# Substitutions in a minibinder against a HAD family hydrolase

The target was a HAD family hydrolase from Gammaproteobacteria.

Target sequence: MERDLVTEKTYLFDWGDTLMRDFSDQAGKMCDWQKLEAMPNAQKALASLSQASQIYVATGAQQSTPKEIERAFERVGLAKYISGYYCPANLALQKGDAGFLPAILSKINQPAENCCMVGDNWERDIVPALEIGMQTIWYQSESPSLMHETVRCIKNLKDLIE

Starting binder sequence: QNFPPGMSPVARVLYQYAQIMLKAAKGMKKKARKKVEKQLRKIQKQLLALAGVKDLKKRRKAVYKALKQLMKIEKKVERALQ

Predicted starting complex, target first:
């Protein structure tokens, strides 16, 4: 009997304010900014997860190509942990469209129940993932403690290190 | 827990969140508990009604409103139990 090693967990991460800081005073594509900064403990978390899991970026970035996104992750030393990048440019869909996440799951050949969305935005990251049966981790600093019993919340990416 | 057919996974998650708070509220003083329980059951009724809402944008907006209300109520519950 052959088991698919990636079926146990595959991670989809949002980009801005999840893996890399989205500075509010900067304009244009993040990949073109003079200063790029990984979120705290992003490297440690991705290094740990990538030992047993495939990691993908799922971003709504309108103007960035997959190669431009990869180059931004190279600049902060995270690209080596990431198996692929999905965005409007290579999906022909907008983040928030009902088909956005299903298209990614189809391309990576994974059922929703084997995938986990990690993101900071309830409406853009968590809701769409829950709607299709993905696991979710809501990355934000102010989650109430009882909510964690129904929606996993983390305040720092190091909480992904088991 | 009997959910109507067509209730979205997100609405079910928030309903369960309210249910967890109802259990935690049992530790509150009776007068404050009754106020919180009334608020939580009203939100649960609204979440159940979303099973009949097919417009995705409208449903997501209602879910977000319910989330914000539940998080605010939990802060009240946590303060009351300290």
């Amino acid at each position: 009997m052959e088991r698919d090693l990636v079926t146990e967990k595959t991670y989809l991460f949002d980009w801005g304010d999840t893996l890399m800081r989205d500075f509010s005073d900067q304009a244009g594509k993040m990949c073109d900014w003079q200063k790029l900064e990984a979120m705290p403990n992003a490297q440690k978390a991705l290094a740990s997860l990538s030992q047993a899991s495939q990691i993908y970026v799922a971003t709504g970035a309108q103007q960035s190509t997959p190669k431009e996104i990869e180059r931004a992750f190279e600049r902060v030393g995270l690209a080596k942990y990431i198996s692929g990048y999905y965005c409007p440019a290579n999906l022909a869909l907008q983040k928030g469209d009902a088909g956005f996440l299903p298209a990614i799951l189809s391309k990576i050949n994974q059922p929703a129940e084997n995938c986990c969305m990690v993101g900071d935005n309830w409406e853009r990251d968590i809701v769409p993932a829950l709607e299709i049966g993905m696991q979710t981790i809501w990355y934000q600093s102010e989650s109430p403690s009882l909510m964690h019993e129904t929606v996993r919340c983390i305040k720092n990416l190091k909480d992904l290190i088991e | 827990q009997n959910f109507p057919p067509g209730m979205s996974p997100v609405a079910r998650v928030l309903y369960q969140y309210a249910q967890i708070m109802l259990k935690a509220a049992k530790g509150m003083k009776k007068k404050a508990r009754k106020k919180v329980e009334k608020q939580l059951r009203k939100i649960q009724k609204q979440l159940l009604a979303l099973a009949g809402v097919k417009d995705l944008k409208k449903r997501r907006k209602a879910v977000y409103k319910a989330l914000k209300q539940l998080m605010k109520i939990e802060k009240k519950v946590e303060r009351a139990l300290q």

Every structure and every effect on binding below was a computational prediction, and none was measured.

## Mutant 1

In the starting binder, the first reference, leucine 14 was changed to isoleucine and glutamate 74 to aspartate. Leu14, in helix 1, lay against target Trp122. Glu74, in helix 3, touched target Pro144 and hydrogen-bonded to Ser145 and Leu146.

The predicted affinity exceeded that of the reference, and both substitutions were carried forward. Ile14 kept its contact, while Asp74 bonded to the backbone of target Ser145, Leu146 and Met147. A carboxylate suits the exposed amides where a helix begins, although neither substitution was tested alone.

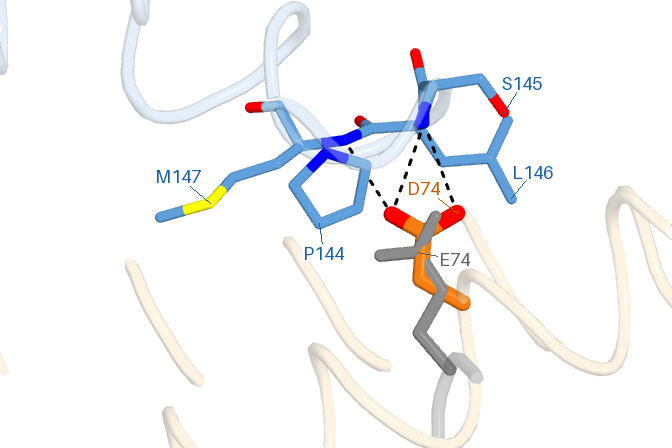
Glutamate 74 to aspartate beside target Pro144 through Met147, with the old side chain gray, the new one orange and target residues blue. Here and below, any dashes link polar atoms that lie close in one sampled model; some don't hold up in repeat predictions, and the text doesn't count them.

## Mutant 2

Isoleucine 20, which met target Leu146, Glu149 and Thr150 from helix 1, became valine. Aspartate 55, in a loop without lasting target contact, became glutamate.

With these substitutions, recognition of the target was expected to continue unaltered, and the reference stayed. Val20 gave up only target Thr150, apparently a dispensable contact, and Glu55 remained unengaged.

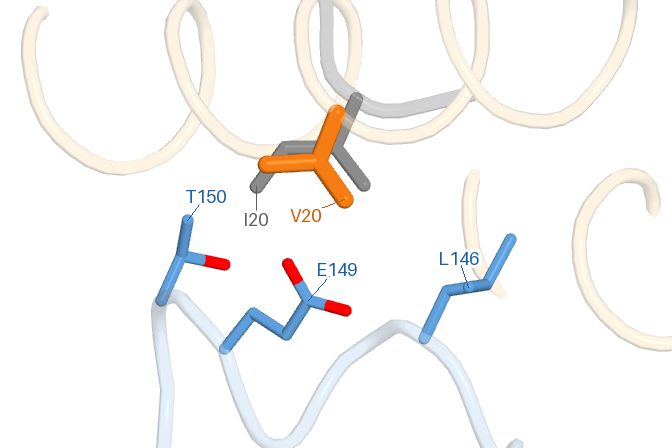
Isoleucine 20 to valine near target Leu146, Glu149 and Thr150.

## Mutant 3

Methionine 21 to isoleucine accompanied aspartate 55 to glutamate. Met21, in helix 1, had rested on target Leu146.

For predicted binding, the pair was neutral and was set aside. Ile21 only grazed that leucine, a loss perhaps offset by a hydrogen bond gained between binder Glu78 and target Ser145.

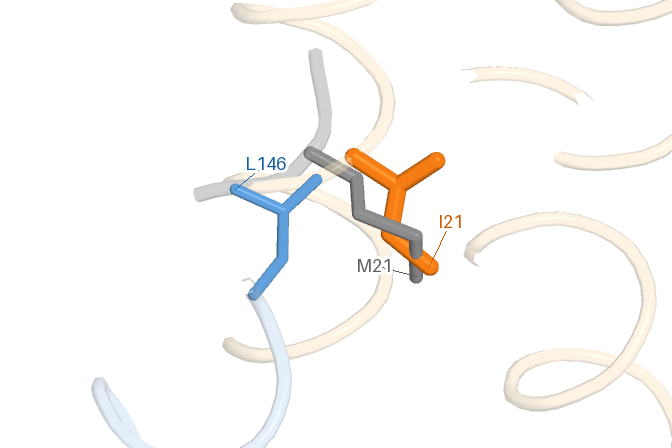
Methionine 21 to isoleucine beside target Leu146.

## Mutant 4

This mutant combined glutamine 16 to arginine, isoleucine 20 to valine, valine 63 to glutamate and aspartate 74 to glutamate. Gln16 had brushed target Thr150, Val63 in helix 3 had no stable partner, and Ile20 and Asp74 both met target Leu146.

The modeled grip tightened, making this the reference. Arg16 settled against target Thr150, Val20 released it, and Glu74 kept two backbone bonds. Binder Tyr64 gained target Glu123, and binder Glu78 bonded to target Ser145. The gains may have outweighed placing Glu63 near the like charge of target Glu131, but no single substitution could be credited.

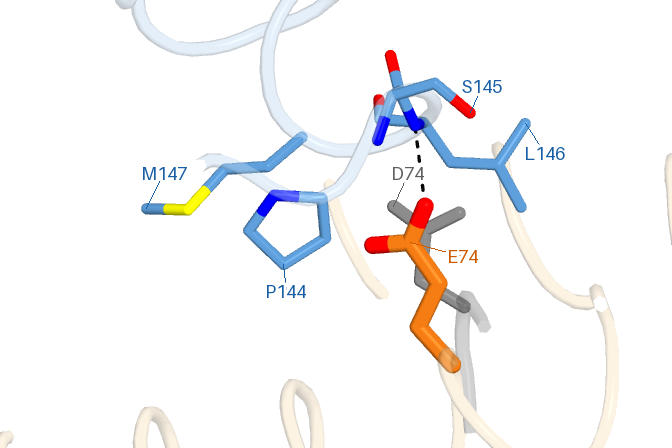
Aspartate 74 to glutamate near target Pro144 through Met147.

## Mutant 5

Tyrosine 17 to tryptophan was paired with methionine 71 to glutamine. Tyr17, in helix 1, had covered target Leu146 and Met147, while Met71, in helix 3, met target Trp138 and Pro144.

The pair yielded a binder predicted to grip less firmly than the reference. Trp17 reached target Trp122, Trp138 and Cys153 but left Met147. Gln71 traded its packing for a hydrogen bond to target Ser143, possibly poor compensation on a nonpolar patch.

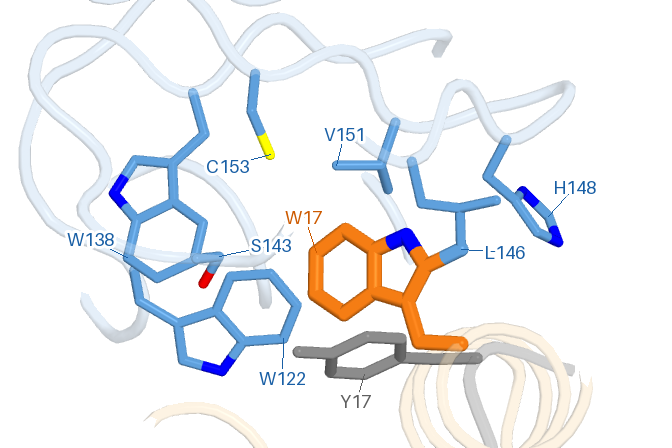
Tyrosine 17 to tryptophan among target Trp122, Trp138, Leu146 and Cys153.

## Mutant 6

In helix 3, leucine 56 became lysine and glutamate 74 became leucine. Leu56 had skimmed target Glu131, and Glu74 had bonded to the backbone of target Ser145 and Leu146.

The modeled complex suggested much looser binding than the reference. Lys56 found no lasting partner. Leu74 still touched target Pro144 and Leu146, but its hydrocarbon side chain could accept no hydrogen bonds, probably leaving backbone amides unsatisfied.

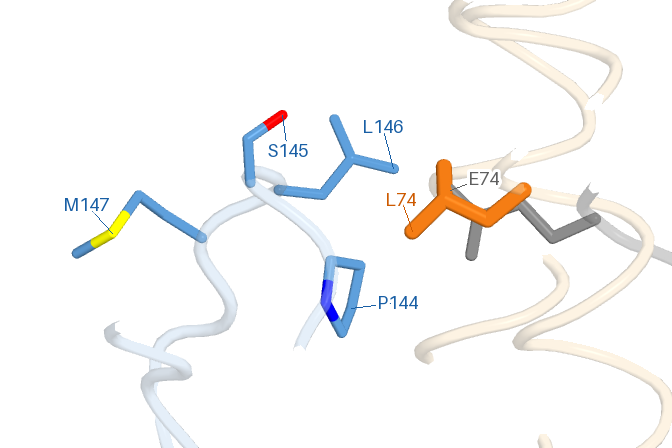
Glutamate 74 to leucine beside target Pro144 through Met147.

## Mutant 7

Glutamine 19, an unengaged helix 1 residue, became glutamate, and the backbone-binding glutamate 74 became aspartate.

The computed affinity roughly equaled that of the reference, which was retained. Glu19 stayed clear of the target, while Asp74 bonded to the backbone of target Leu146 and Met147. Either acid seemed able to serve there.

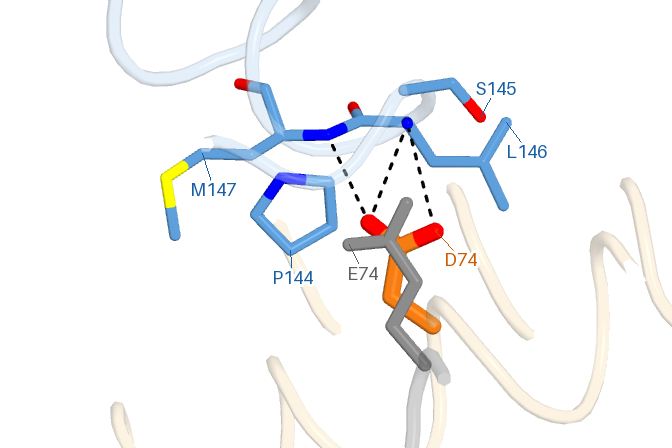
Glutamate 74 to aspartate near target Pro144 through Met147.

## Mutant 8

The substitutions were methionine 21 to leucine and, in helix 3, arginine 60 to proline, tyrosine 64 to asparagine and glutamate 78 to glutamine. On the target, Met21 had grazed Leu146, Arg60 touched Val127 and formed a salt bridge with Glu131, Tyr64 covered Trp122 and Glu123, and Glu78 bonded to Ser145.

With all four made, recognition was predicted to deteriorate. Leu21 packed more closely and Gln78 kept its bond, but Pro60 lost both partners and Asn64 lost target Trp122. Those losses, and proline's tendency to disrupt helices, were plausible causes.

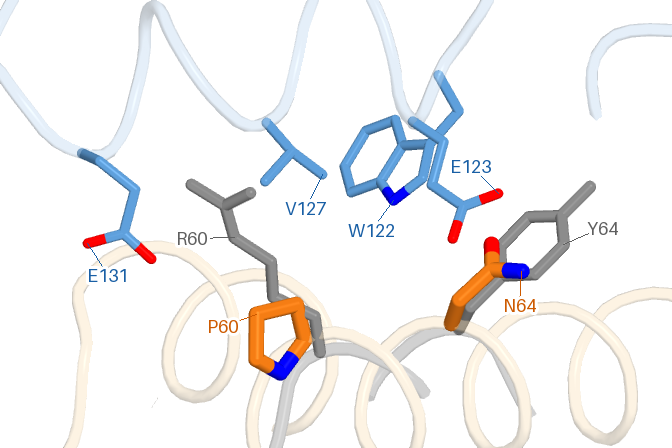
Tyrosine 64 to asparagine and arginine 60 to proline near target Trp122, Glu123, Val127 and Glu131.

## Mutant 9

Valine 20, which touched target Leu146 and Glu149, became methionine. Glutamate 78, bonded to target Ser145, became arginine.

For modeled binding, these substitutions were neutral and were not kept. Met20 moved to target His148, while Arg78 preserved a bond to the serine. A hydroxyl can both donate and accept hydrogen bonds, which may explain why charge reversal was tolerated.

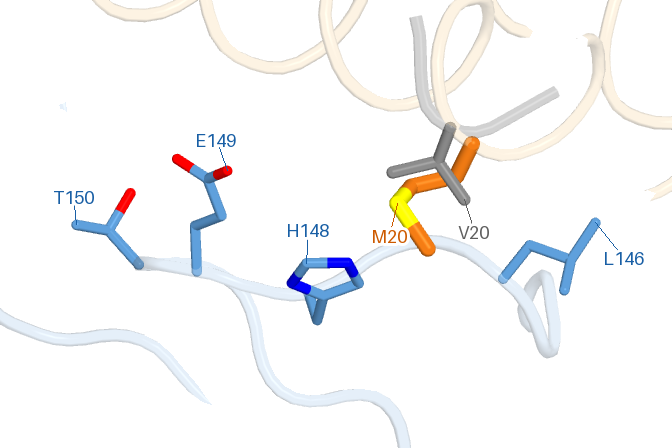
Valine 20 to methionine near target Leu146, His148, Glu149 and Thr150.

## Mutant 10

Isoleucine 14 to asparagine came with glutamate 78 to glutamine, altering the partners of target Trp122 and Ser145, respectively.

The predicted grip neither tightened nor loosened appreciably, so the reference stood. Both new residues made only glancing contacts, suggesting that neither original interaction was essential here.

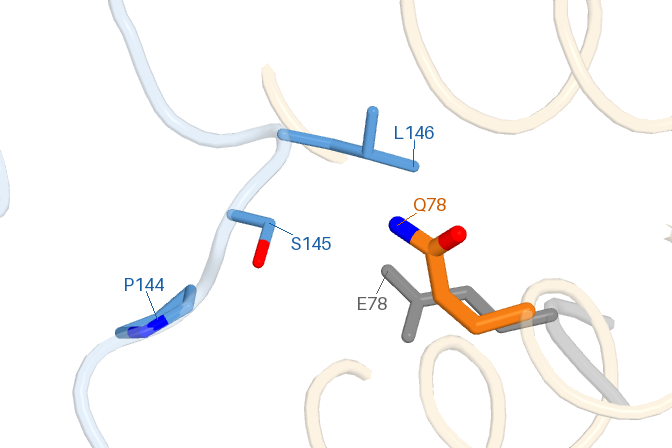
Glutamate 78 to glutamine beside target Pro144, Ser145 and Leu146.

## Mutant 11

Valine 13 to asparagine and alanine 24 to leucine in helix 1 joined leucine 67 to methionine in helix 3. On the target, Val13 had touched Leu130 and Val151, Ala24 brushed Leu146, and Leu67 spanned Trp122, Trp138 and Met147.

The resulting binder was predicted to grip far less firmly. Its pose shifted: Asn13 bonded to target Thr150, Leu24 met target Leu146, and Met67 retained only target Trp122. Binder Tyr17 lost both its partners, so disturbed nonpolar packing was a likely cause.

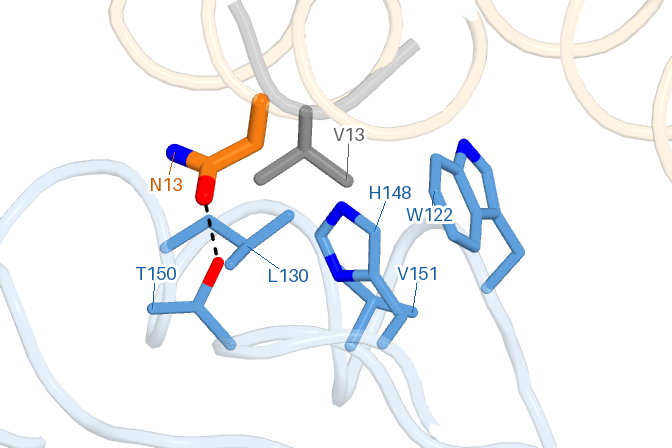
Valine 13 to asparagine near target Leu130, Thr150 and Val151.

## Mutant 12

Helix 3 received arginine 60 to lysine, leucine 67 to methionine, methionine 71 to isoleucine and glutamate 74 to tryptophan. The old residues had supplied the salt bridge, packing around target Trp138, and backbone hydrogen bonds.

The modeled complex suggested looser binding. In a shifted pose, Lys60 kept the bridge, but Met67 lost target Met147 and Ile71 moved to target Glu142. Trp74 lay on target Ser143 and Pro144 without the backbone bonds, which its bulk probably could not replace.

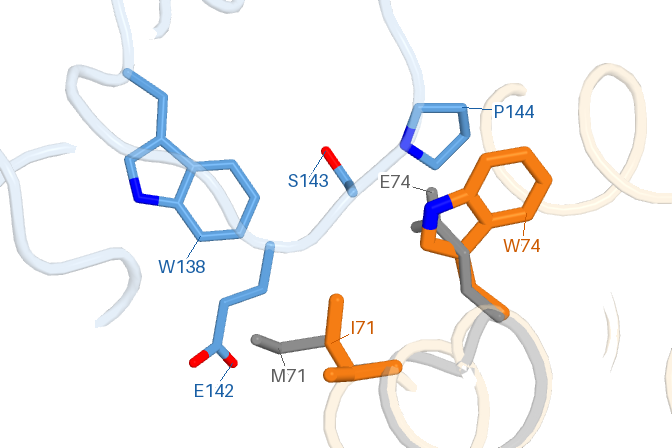
Glutamate 74 to tryptophan and methionine 71 to isoleucine near target Trp138 and Glu142 through Pro144, with the old binder overlaid on the new pose.

## Mutant 13

Isoleucine 14, against target Trp122, became alanine. Arginine 60, engaging target Val127 and Glu131, became lysine.

The predicted affinity trailed far behind the reference. Ala14 had no stable contact, and Lys60 scarcely reached target Glu131. Since asparagine had been tolerated at position 14, the cost may have come from losing arginine or from weakening both sites together.

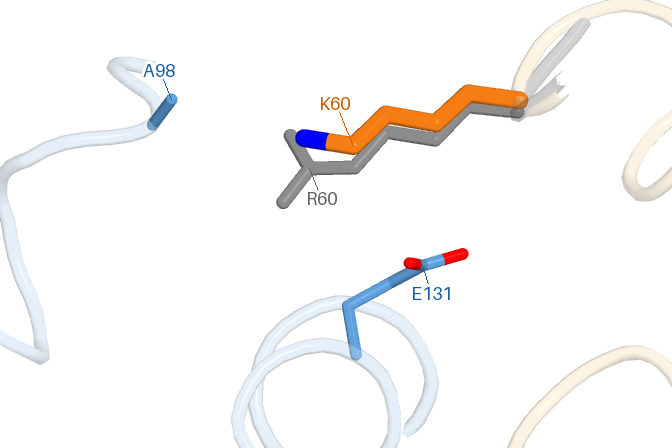
Arginine 60 to lysine near target Ala98 and Glu131, with the old binder overlaid on the new pose.

## Mutant 14

Arginine 16 to histidine and tyrosine 17 to valine accompanied arginine 60 to lysine. On the target, Arg16 had met Thr150, Tyr17 covered Leu146 and Met147, and Arg60 engaged Val127 and Glu131.

With these substitutions, recognition was expected to deteriorate sharply. His16 merely brushed its partner, Val17 exchanged target Leu146 for Thr150, and Lys60 kept only the salt bridge. Charge pairing apparently could not make up for reduced packing.

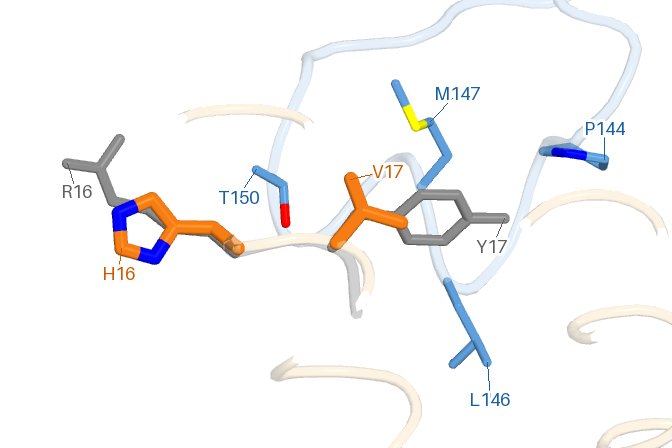
Tyrosine 17 to valine and arginine 16 to histidine near target Leu146, Met147 and Thr150.

## Mutant 15

Valine 10 became tryptophan, and tyrosines 17 and 64 both became leucine. Val10, in helix 1, had sat against target Val127 and Leu130, while the tyrosines covered the patches at target Leu146 and Trp122.

For predicted binding, the combination was severely detrimental. The binder could not be placed reliably, so no contacts explained the result. Crowding at position 10 and the loss of two aromatic rings were possibilities.

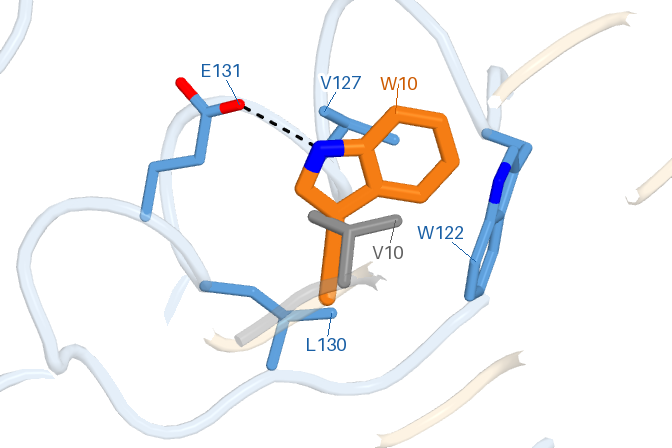
Valine 10 to tryptophan with target Trp122, Val127, Leu130 and Glu131.

## Mutant 16

The reference, still mutant 4, received isoleucine 14 to leucine, methionine 71 to phenylalanine and glutamate 74 to aspartate. On the target, Ile14 had touched Trp122, Met71 met Trp138 and Pro144, and Glu74 bonded to Ser145 and Leu146.

The modeled grip tightened, and all three were kept. Leu14 held the same partner, while Phe71 spread across target Trp138, Ser143, Pro144 and Met147. Asp74 made no backbone bonds, but binder Glu78 supplied them. The ring's broader packing plausibly helped, though it was never tested alone.

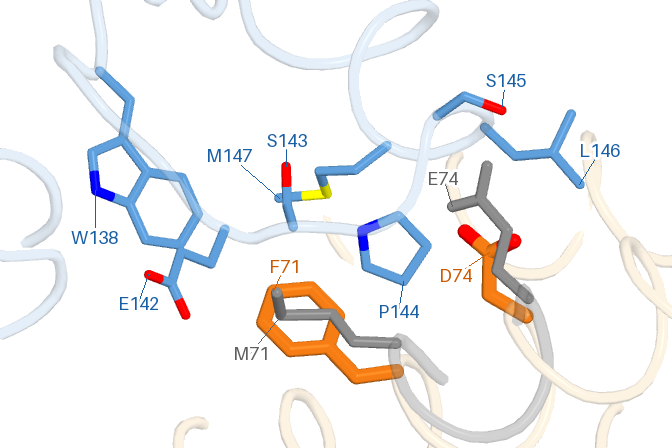
Glutamate 74 to aspartate and methionine 71 to phenylalanine near target Trp138 and Glu142 through Met147.

## What the predictions favored

Mutant 16 was the best design, with predicted binding far stronger than at the start. It differed from the starting binder in carrying Arg16, Val20, Glu63, Phe71 and Asp74.

Final binder sequence: QNFPPGMSPVARVLYRYAQVMLKAAKGMKKKARKKVEKQLRKIQKQLLALAGVKDLKKRRKAEYKALKQLFKIDKKVERALQ

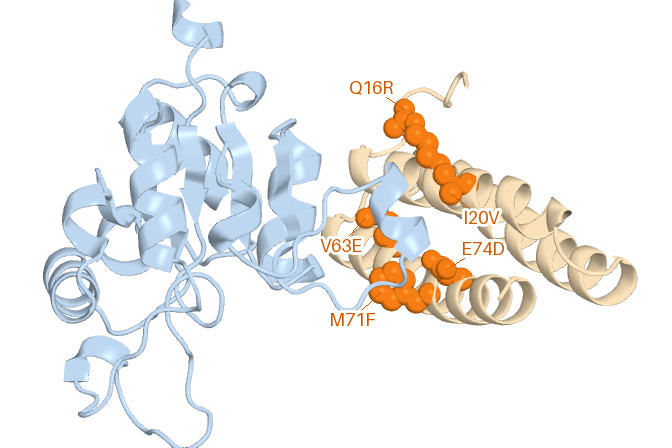
The final complex, with the target pale blue, the binder pale orange and side chains that differ from the start as orange spheres.

The predictions favored a largely nonpolar face across helices 1 and 3. Compact binder Val10 and Val13 met target Leu130, while binder Leu14, Tyr64 and Leu67 gathered around target Trp122. Aromatic binder Tyr17 covered target Leu146 and Met147, and Phe71 covered target Trp138 and Pro144.

The favored polar groups were binder Arg60, facing target Val127 and Glu131, and either acid at position 74, with it or Glu78 bonding to the target backbone at Ser145 and Leu146. Binder positions 19, 20, 21, 55 and 78 tolerated some variation, as did 14.

Predicted binding fell whenever Arg60, Tyr17, Tyr64 or Leu67 was replaced or position 74 became hydrophobic. It also fell in mutants carrying Trp10, Asn13, Ala14, Gln71 or Ile71. These were the changes to avoid, although each was tested only alongside other substitutions.